Antibody Fv against a bacterial Trm112 family protein: design notes

The target is a Trm112 family protein from bacteria, and the stretch used here may be only one domain of it. Every structure and every outcome on this page is computed; nothing has been measured in an assay, and whether any of these designs really binds is unknown.

Target sequence: MALQPWFAQLLVCPESKKPLIYFRDENFLFCPDSKLKYRIEDDIPVLLVDEAERLSDERVAELLAAAREQGLVS

Starting design, heavy chain then light chain: VH: EVQLQQSGAELVRAGSSVKMSCKASGYTFTDYLINWVKQRPGQGLEWIGYIFPLQDVAKYNEKFKGKTTLTVDKSSSTAYMQLRSLTSEDSAVYFCARLDIRDGTAAFAYWGQGTTLTVSS VL: DISMTQGTSSLSARLGDRVTISCRASQDISNYLNWYQQKPDGTVSLLIYYANRLRSGVPSRFSGSGSGTDYSLTISTLEQEDIATYFCQQTNTPPFTFGGGTKLEIK

Modelled complex:
Amino acid sequence: MALQPWFAQLLVCPESKKPLIYFRDENFLFCPDSKLKYRIEDDIPVLLVDEAERLSDERVAELLAAAREQGLVS
Amino acid sequence: EVQLQQSGAELVRAGSSVKMSCKASGYTFTDYLINWVKQRPGQGLEWIGYIFPLQDVAKYNEKFKGKTTLTVDKSSSTAYMQLRSLTSEDSAVYFCARLDIRDGTAAFAYWGQGTTLTVSS
Amino acid sequence: DISMTQGTSSLSARLGDRVTISCRASQDISNYLNWYQQKPDGTVSLLIYYANRLRSGVPSRFSGSGSGTDYSLTISTLEQEDIATYFCQQTNTPPFTFGGGTKLEIK
């Protein structure tokens, strides 16, 4: 199942310490500042920098645009 | 097995502070939120707030902001609740409970035995 | 805040009776509705979560139903050990609020 909004909203990036953006349909967490994507396993966020996917600047821009279109950022 | 063991009963004077504990065992402490719940004698349950030990982030019921501070000690797998400026209204049993979010669960699956607080004038 | 209202604060019933306890939320809680049992010694335990899912180890005579704002806990055949106070709780949105409780007594 997807994370509840209240739970997703409390999660911060362990590297940047800034709030994570939750993509509900794709079921992952994104930090634009650190350029990291964190997976979710069995409804538990895997908030480990060593296991995160490092993203290109282009991918970060794509995810930020998607987040704006989905209303996940103001 | 999962257990939440709470500290013993407290008798304290009005105006003072108290700090009670909730020691967790049988699971990975940082994976789950610890919630605190108040129950006055013969009354229902009030949610005080939760703390997420992984990120040391707490959220409070507005009714308890200013009254309550939630903290954790990851090394001892212990959650703490401090109540300040005690009055007779704070006399109650206080529970800690683990919030389970796995598999679509969002429920307090494990409860401590409760800590009775009596505030004397 | 989402308020939770239980239909009665106390019920008396006989052993073997079918008992239903109601709970109403002030707004849709999307089945994030839990039922807890508090025994007379103060011990609290989870019975039902997500409206109708029975927690492992809880007797099958307990069941939950409902959706949206209206939910129920049913005990199909009341037993002596079911003397307790029953609380509903929503976990859709903090603050996680409880119903006022329904104290169940055997007459």

Binder residues carry the prefix H: or L:, and residues without a prefix belong to the target. Numbering simply runs along each chain and follows no antibody scheme.

The starting design sits over a largely greasy patch. H:Leu33 and H:Ile101 rest against Phe7, H:Tyr50 covers Trp6 and Leu10, and H:Phe52 covers Leu10 and Leu11. The side chain of H:Gln55 hydrogen-bonds to the backbone of Val12. Trp6 is also lined by H:Leu99, L:Pro94 and L:Phe96, while L:Tyr32 lies on Gln4. The backbone of L:Thr91 hydrogen-bonds to Gln4 and Trp6. One spot looks uneasy: H:Asp103 makes a backbone hydrogen bond to Asp43, yet puts its own negative charge near that acid.

1. With glutamine in place of L:Tyr32 and isoleucine in place of L:Pro94, the prediction is a loss of affinity, so neither mutation is kept. In the starting design the tyrosine covers Gln4 and the proline covers Trp6. The new complex is not modelled with confidence, so its contacts can't be read. One plausible cause is the swap of an aromatic ring for a polar chain at L:32, but the two mutations aren't separated.

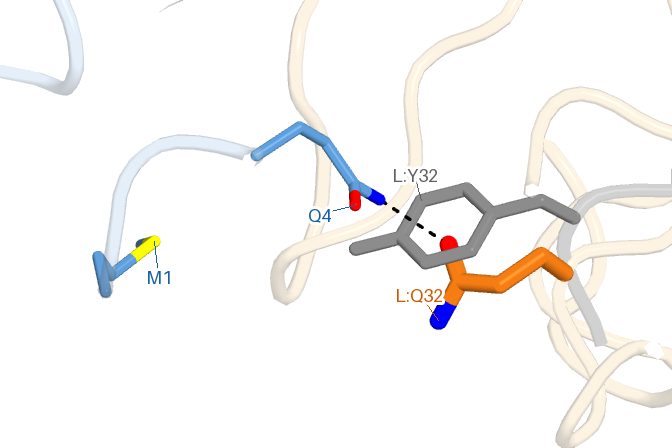
Glutamine in place of L:Tyr32, near the target's Met1 and Gln4, with the old side chain gray, the new one orange and the target's residues blue. Throughout, dashed lines are the polar contacts of just the one model drawn; the text follows the consensus of the predictions, so the two can differ.

2. Relative to the running best, still the starting design, a variant with glutamine in place of H:Leu33 and valine in place of H:Leu54 is predicted to have lower affinity. It is set aside. H:Leu33 rests on Phe7, while H:Leu54 only grazes Leu47. No trustworthy pose comes out for the variant. A polar glutamine facing the Phe7 ring is the likelier problem, since valine is still greasy, but that is an inference from a pair.

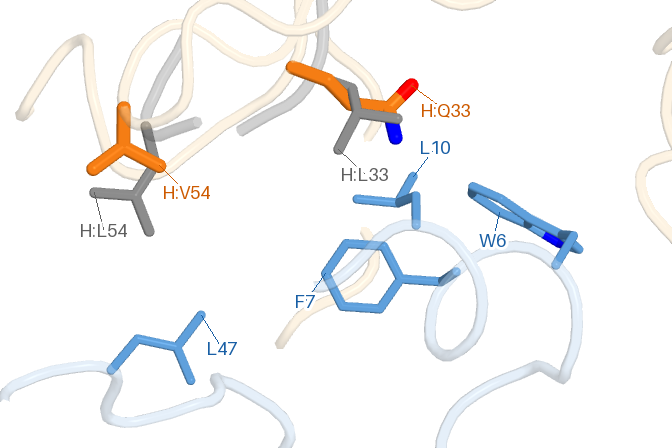
Glutamine in place of H:Leu33 and valine in place of H:Leu54, laid onto the earlier design's pose, with Trp6, Phe7, Leu10 and Leu47 of the target.

3. For this binder, aspartate in place of H:Gln55 together with tryptophan in place of H:Asp103 is predicted to hinder binding, and the running best stands. The glutamine side chain holds the backbone of Val12; H:Asp103 holds Asp43 through its own backbone. The model of the variant is too uncertain to show what replaces them. Aspartate is shorter than glutamine and charged, so it may not keep the Val12 bond. The tryptophan's share is unknown.

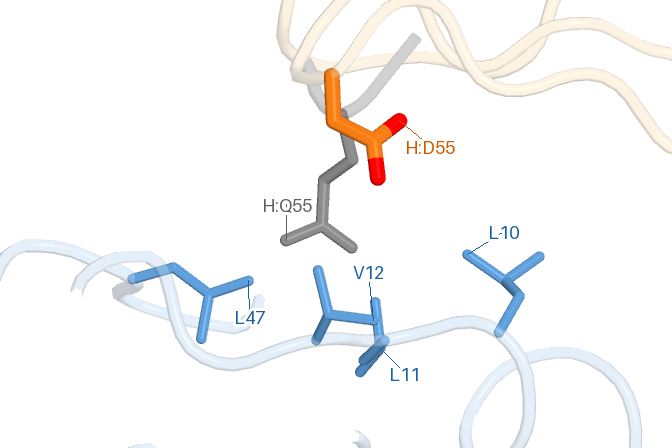
Aspartate in place of H:Gln55, laid onto the earlier design's pose, with Leu10, Leu11, Val12 and Leu47 of the target.

4. After serine in place of H:Gly104 and asparagine in place of L:Thr91, the predicted affinity for the target is about the same. The design is not carried forward. Serine now touches Phe7, where the glycine only skimmed Met1 and Asp43. At L:91 the backbone keeps its hydrogen bond to Gln4 but loses the one to Trp6, while the backbone of L:Asn92 gains one to Gln4. These small gains and losses may simply cancel.

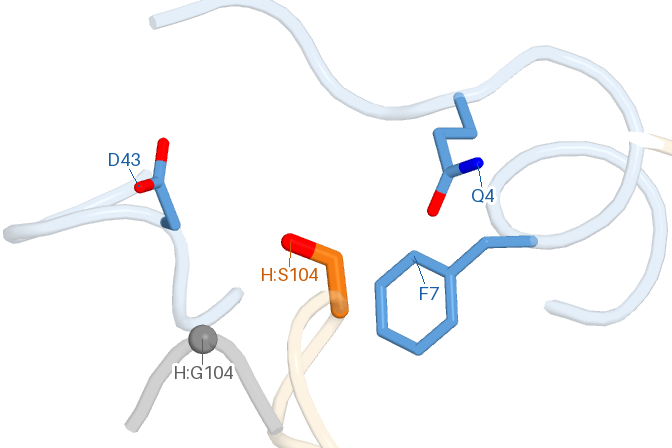
Serine in place of H:Gly104, with the old binder laid onto the new pose, near Gln4, Phe7 and Asp43 of the target.

5. If tyrosine replaces H:Gln55 and phenylalanine replaces L:Thr91, the predicted verdict for binding is impairment, and both mutations are dropped. The old glutamine bonds to the backbone of Val12, and the old threonine uses its backbone to hold Gln4 and Trp6. What the new residues do is unclear, as the modelled pose is unreliable. Tyrosine lacks glutamine's flexible amide, which may cost the Val12 bond, though the bulky phenylalanine could matter as much.

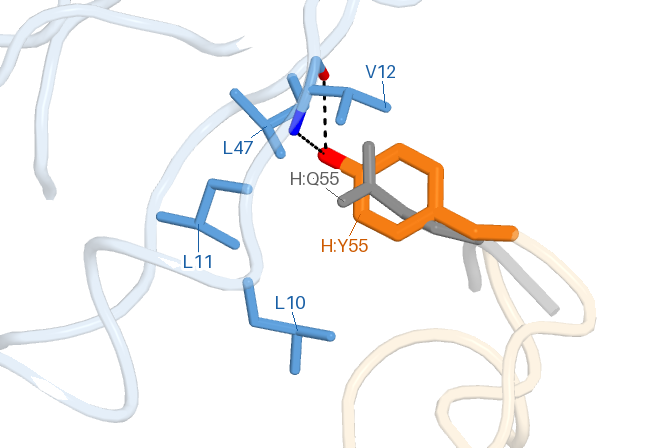
Tyrosine in place of H:Gln55, near Leu10, Leu11, Val12 and Leu47 of the target.

6. With isoleucine in place of L:Thr91 and methionine in place of L:Phe96, predicted affinity is at parity with the running best, which stays unchanged. L:Ile91 keeps both hydrogen bonds, to Gln4 and Trp6, which makes sense because they come from the backbone. L:Met96 still covers Trp6, being long and greasy like the ring it replaces. The one contact lost is that of H:Leu99 with Trp6.

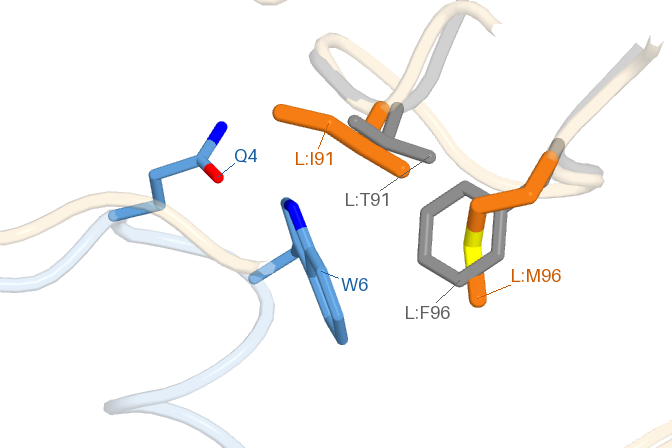
Isoleucine in place of L:Thr91 and methionine in place of L:Phe96, near Gln4 and Trp6 of the target.

7. Relative to the running best, a design with leucine in place of H:Phe52 and isoleucine in place of L:Phe96 is predicted to be the weaker binder, and it goes no further. The heavy-chain phenylalanine lies across Leu10 and Leu11; the light-chain one lies on Trp6. The variant has no dependable pose. Both new residues are greasy but smaller than phenylalanine, so the patch may be less well filled. Which position matters more stays open.

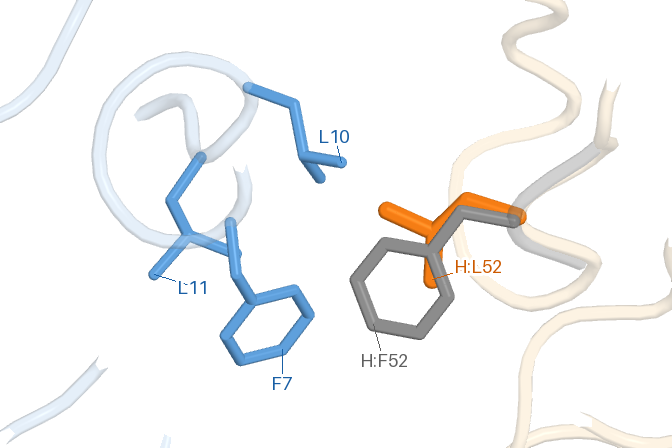
Leucine in place of H:Phe52, laid onto the earlier design's pose, near Phe7, Leu10 and Leu11 of the target.

8. For this binder, asparagine in place of H:Asp31 is predicted to help binding, and it becomes part of the running best. The aspartate has no steady contact with the target. The asparagine rests against Ile44, and H:Gln55 adds a side-chain hydrogen bond to the backbone of Leu10. A neutral amide probably sits beside a greasy isoleucine more easily than a charged acid does. As the only mutation here, it can take the credit.

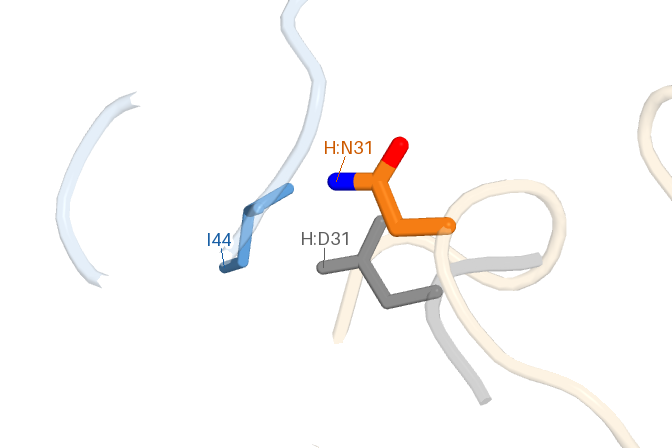
Asparagine in place of H:Asp31, near Ile44 of the target.

9. After phenylalanine in place of H:Ile101 and lysine in place of H:Arg102, the predicted affinity for the target is higher. Both mutations join the running best. H:Ile101 touches Phe7 and Asp43; H:Phe101 keeps both and adds Trp6, while H:Phe52 now reaches Phe7. The backbone bond from H:Asp103 to Asp43 is lost, and H:Lys102 makes no steady contact. The larger aromatic ring, better able to cover Trp6, is the likelier source of the gain, though the pair isn't split.

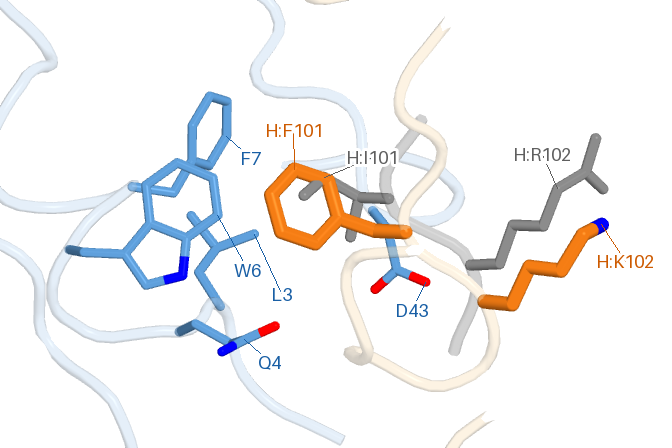
Phenylalanine in place of H:Ile101 and lysine in place of H:Arg102, near Leu3, Gln4, Trp6, Phe7 and Asp43 of the target.

10. If alanine replaces H:Tyr50 and tyrosine replaces H:Phe52, the predicted verdict for binding is impairment, so the running best holds. H:Tyr50 covers Trp6 and Leu10; alanine touches nothing steadily. H:Tyr52 keeps Leu11 but not Phe7 or Leu10, and H:Gln55 loses its bond to the backbone of Leu10. The missing ring at H:50 probably leaves a gap, but this pair alone can't say whether H:52 adds to the harm.

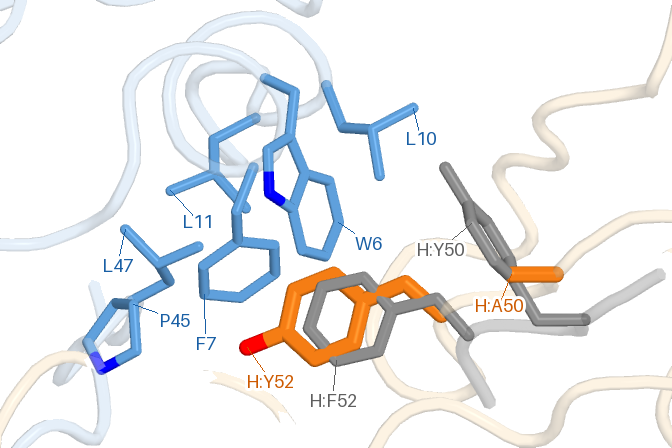
Alanine in place of H:Tyr50 and tyrosine in place of H:Phe52, near Trp6, Phe7, Leu10, Leu11, Pro45 and Leu47 of the target.

11. With alanine in place of H:Tyr50 as the only mutation, the prediction is again a loss of affinity, and the tyrosine stays. Contacts with Trp6 and Leu10 go, as do those of H:Phe52 with Leu10 and H:Phe101 with Asp43, and the H:Gln55 bond to Leu10. New touches appear from H:Tyr32 on Ile44, H:Gln55 on Leu47 and H:Val57 on Leu10. They evidently don't make up for a large aromatic side chain cut back to a methyl group.

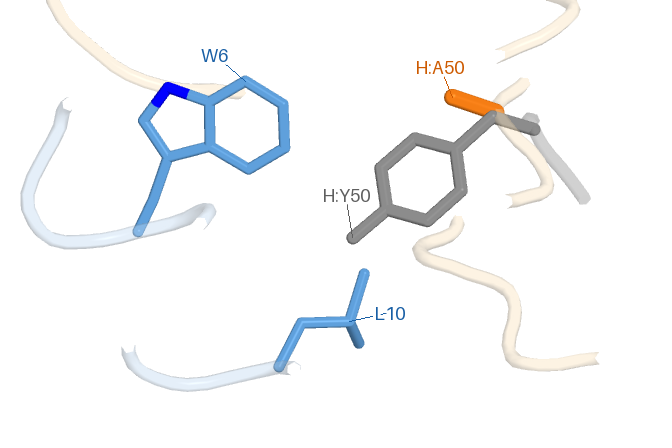
Alanine in place of H:Tyr50, near Trp6 and Leu10 of the target.

12. Relative to the running best, a design with tyrosine in place of H:Phe52 and lysine in place of L:Arg53 is predicted to have higher affinity, and both mutations are carried forward. H:Tyr52 covers Phe7, Leu10 and Leu11 just as the phenylalanine did, and H:Tyr32 gains a contact with Ile44. L:Lys53 gives up only a faint touch on Met1. Tyrosine keeps the ring, which fits the unchanged contacts, but they don't show where the gain comes from.

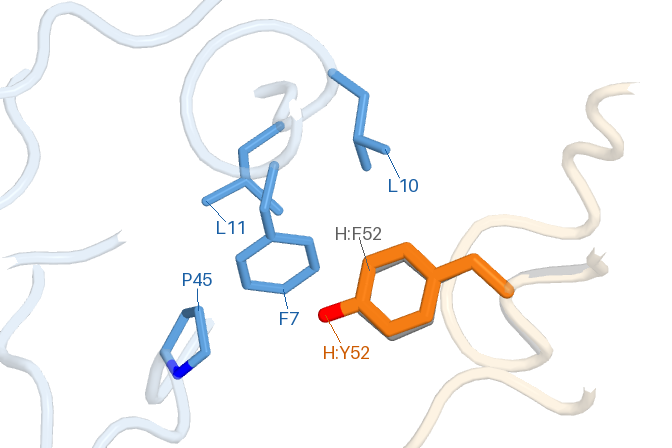
Tyrosine in place of H:Phe52, near Phe7, Leu10, Leu11 and Pro45 of the target.

13. For this binder, alanine in place of H:Tyr50 plus aspartate in place of L:Asn92 is predicted to hinder binding severely. The running best is kept. The alanine again leaves Trp6 and Leu10 without their ring, H:Tyr52 lets go of Leu10, and H:Gln55 loses the Leu10 backbone. L:Asp92 only skims Gln4 and Trp6, as the asparagine did. The lost ring likely accounts for much of the drop; any cost of the added negative charge can't be separated.

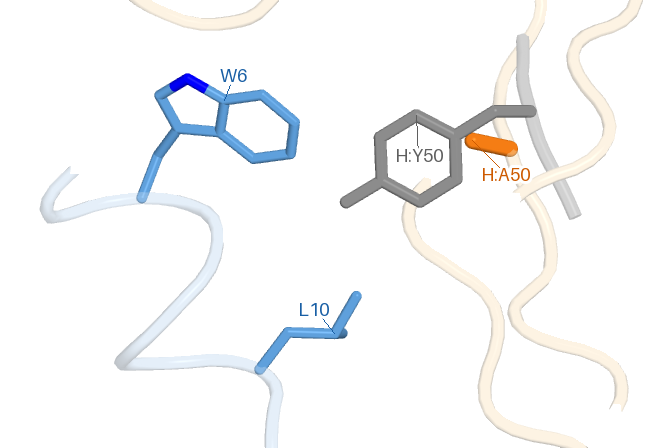
Alanine in place of H:Tyr50, in the design that also carries aspartate in place of L:Asn92, near Trp6 and Leu10 of the target.

14. After alanine in place of H:Tyr50 and asparagine in place of H:Leu99, the predicted affinity for the target is far lower, and neither mutation is adopted. Trp6 loses H:Tyr50 and H:Phe101, and keeps only a faint touch from H:Asn99, where leucine had sat firmly. H:Tyr52 and H:Gln55 lose their hold on Leu10, though H:Lys59 now reaches it. Polar asparagine probably suits the tryptophan less well than leucine, adding to the missing ring.

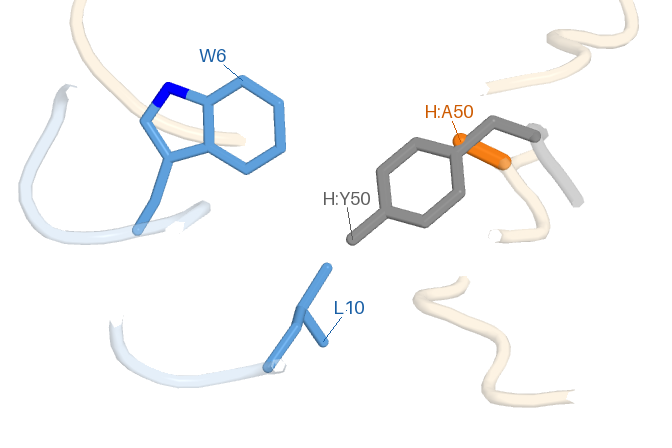
Alanine in place of H:Tyr50, in the design that also carries asparagine in place of H:Leu99, near Trp6 and Leu10 of the target.

15. If leucine replaces H:Asp100 and serine replaces L:Thr93, the predicted verdict for binding is impairment, and the running best is unchanged. The contacts don't explain it. Neither H:Asp100 nor H:Leu100 meets the target steadily, and L:Ser93 merely grazes Trp6, where the threonine had no steady contact.

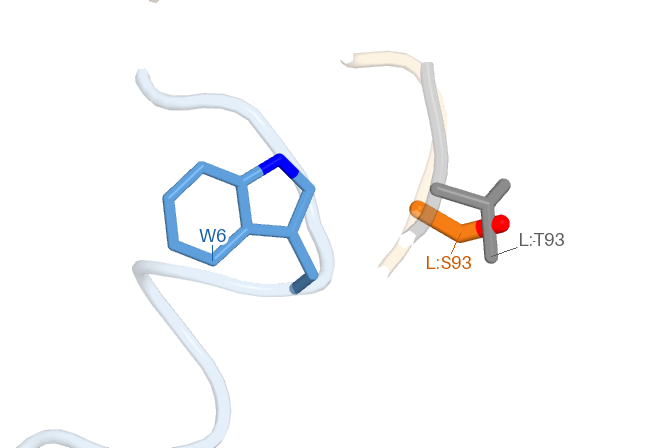
Serine in place of L:Thr93, in the design that also carries leucine in place of H:Asp100, near Trp6 of the target.

16. With serine in place of L:Thr93 alone, predicted affinity is at parity, and the threonine stays. The serine shows the same faint touch on Trp6, and H:Tyr32 loses Ile44. Since this small polar swap is predicted to cost little by itself, the predicted loss in the previous design points to leucine at H:100, for reasons the contacts don't reveal.

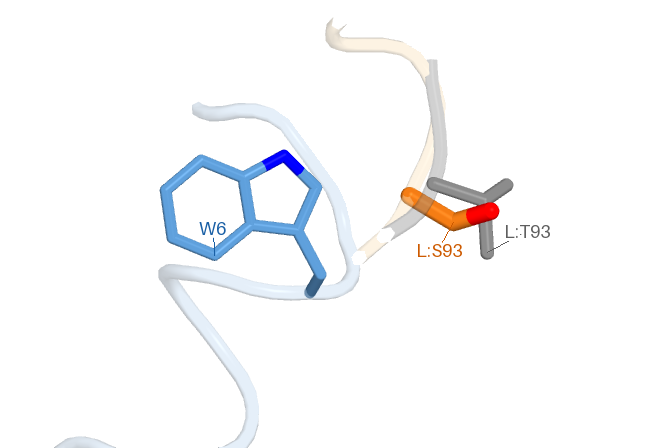
Serine in place of L:Thr93 as the only mutation, near Trp6 of the target.

The overall best is therefore the design from paragraph 12, predicted to bind far better than the start. It carries H:Asn31, H:Tyr52, H:Phe101, H:Lys102 and L:Lys53.

Final design, heavy chain then light chain: VH: EVQLQQSGAELVRAGSSVKMSCKASGYTFTNYLINWVKQRPGQGLEWIGYIYPLQDVAKYNEKFKGKTTLTVDKSSSTAYMQLRSLTSEDSAVYFCARLDFKDGTAAFAYWGQGTTLTVSS VL: DISMTQGTSSLSARLGDRVTISCRASQDISNYLNWYQQKPDGTVSLLIYYANKLRSGVPSRFSGSGSGTDYSLTISTLEQEDIATYFCQQTNTPPFTFGGGTKLEIK

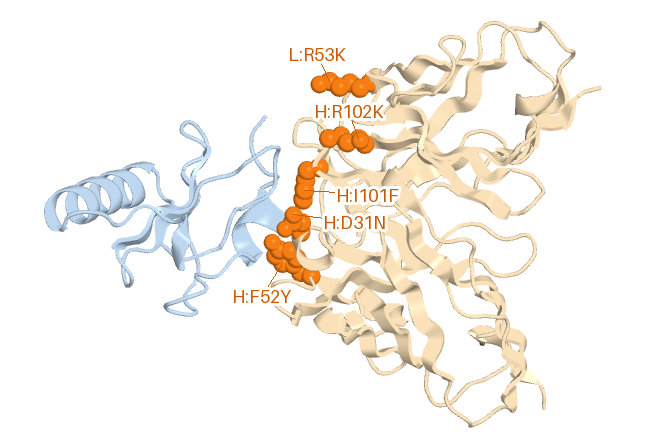
The whole final complex, with the target pale blue, the binder pale orange and the side chains that differ from the start shown as orange spheres.

What this target wants from a binder

The predictions favor a broad greasy and aromatic surface over Trp6, Phe7, Leu10 and Leu11, backed by a few hydrogen bonds. H:Tyr50 is the clearest anchor: alanine there is predicted to be worse alone and in every pairing, and each time the neighboring hold on Leu10 weakens too. At H:52 an aromatic ring is favored, with tyrosine at least as suitable as phenylalanine while H:Tyr50 is present. A large ring at H:101 and a greasy side chain at H:99 look useful against Trp6, though both readings rest on paired mutations.

H:Gln55 is best left alone, since its side chain reaches backbone on the target and both replacements came with predicted losses, again in pairs. L:91 works mainly through its backbone, so its side chain has some freedom, with phenylalanine a doubtful choice. L:96 seems to accept methionine as well as phenylalanine; isoleucine is less certain. Near Ile44, neutral asparagine at H:31 is favored over aspartate.

The things to avoid are cutting back H:Tyr50, placing polar groups against the greasy patch and, more tentatively, putting leucine at H:100.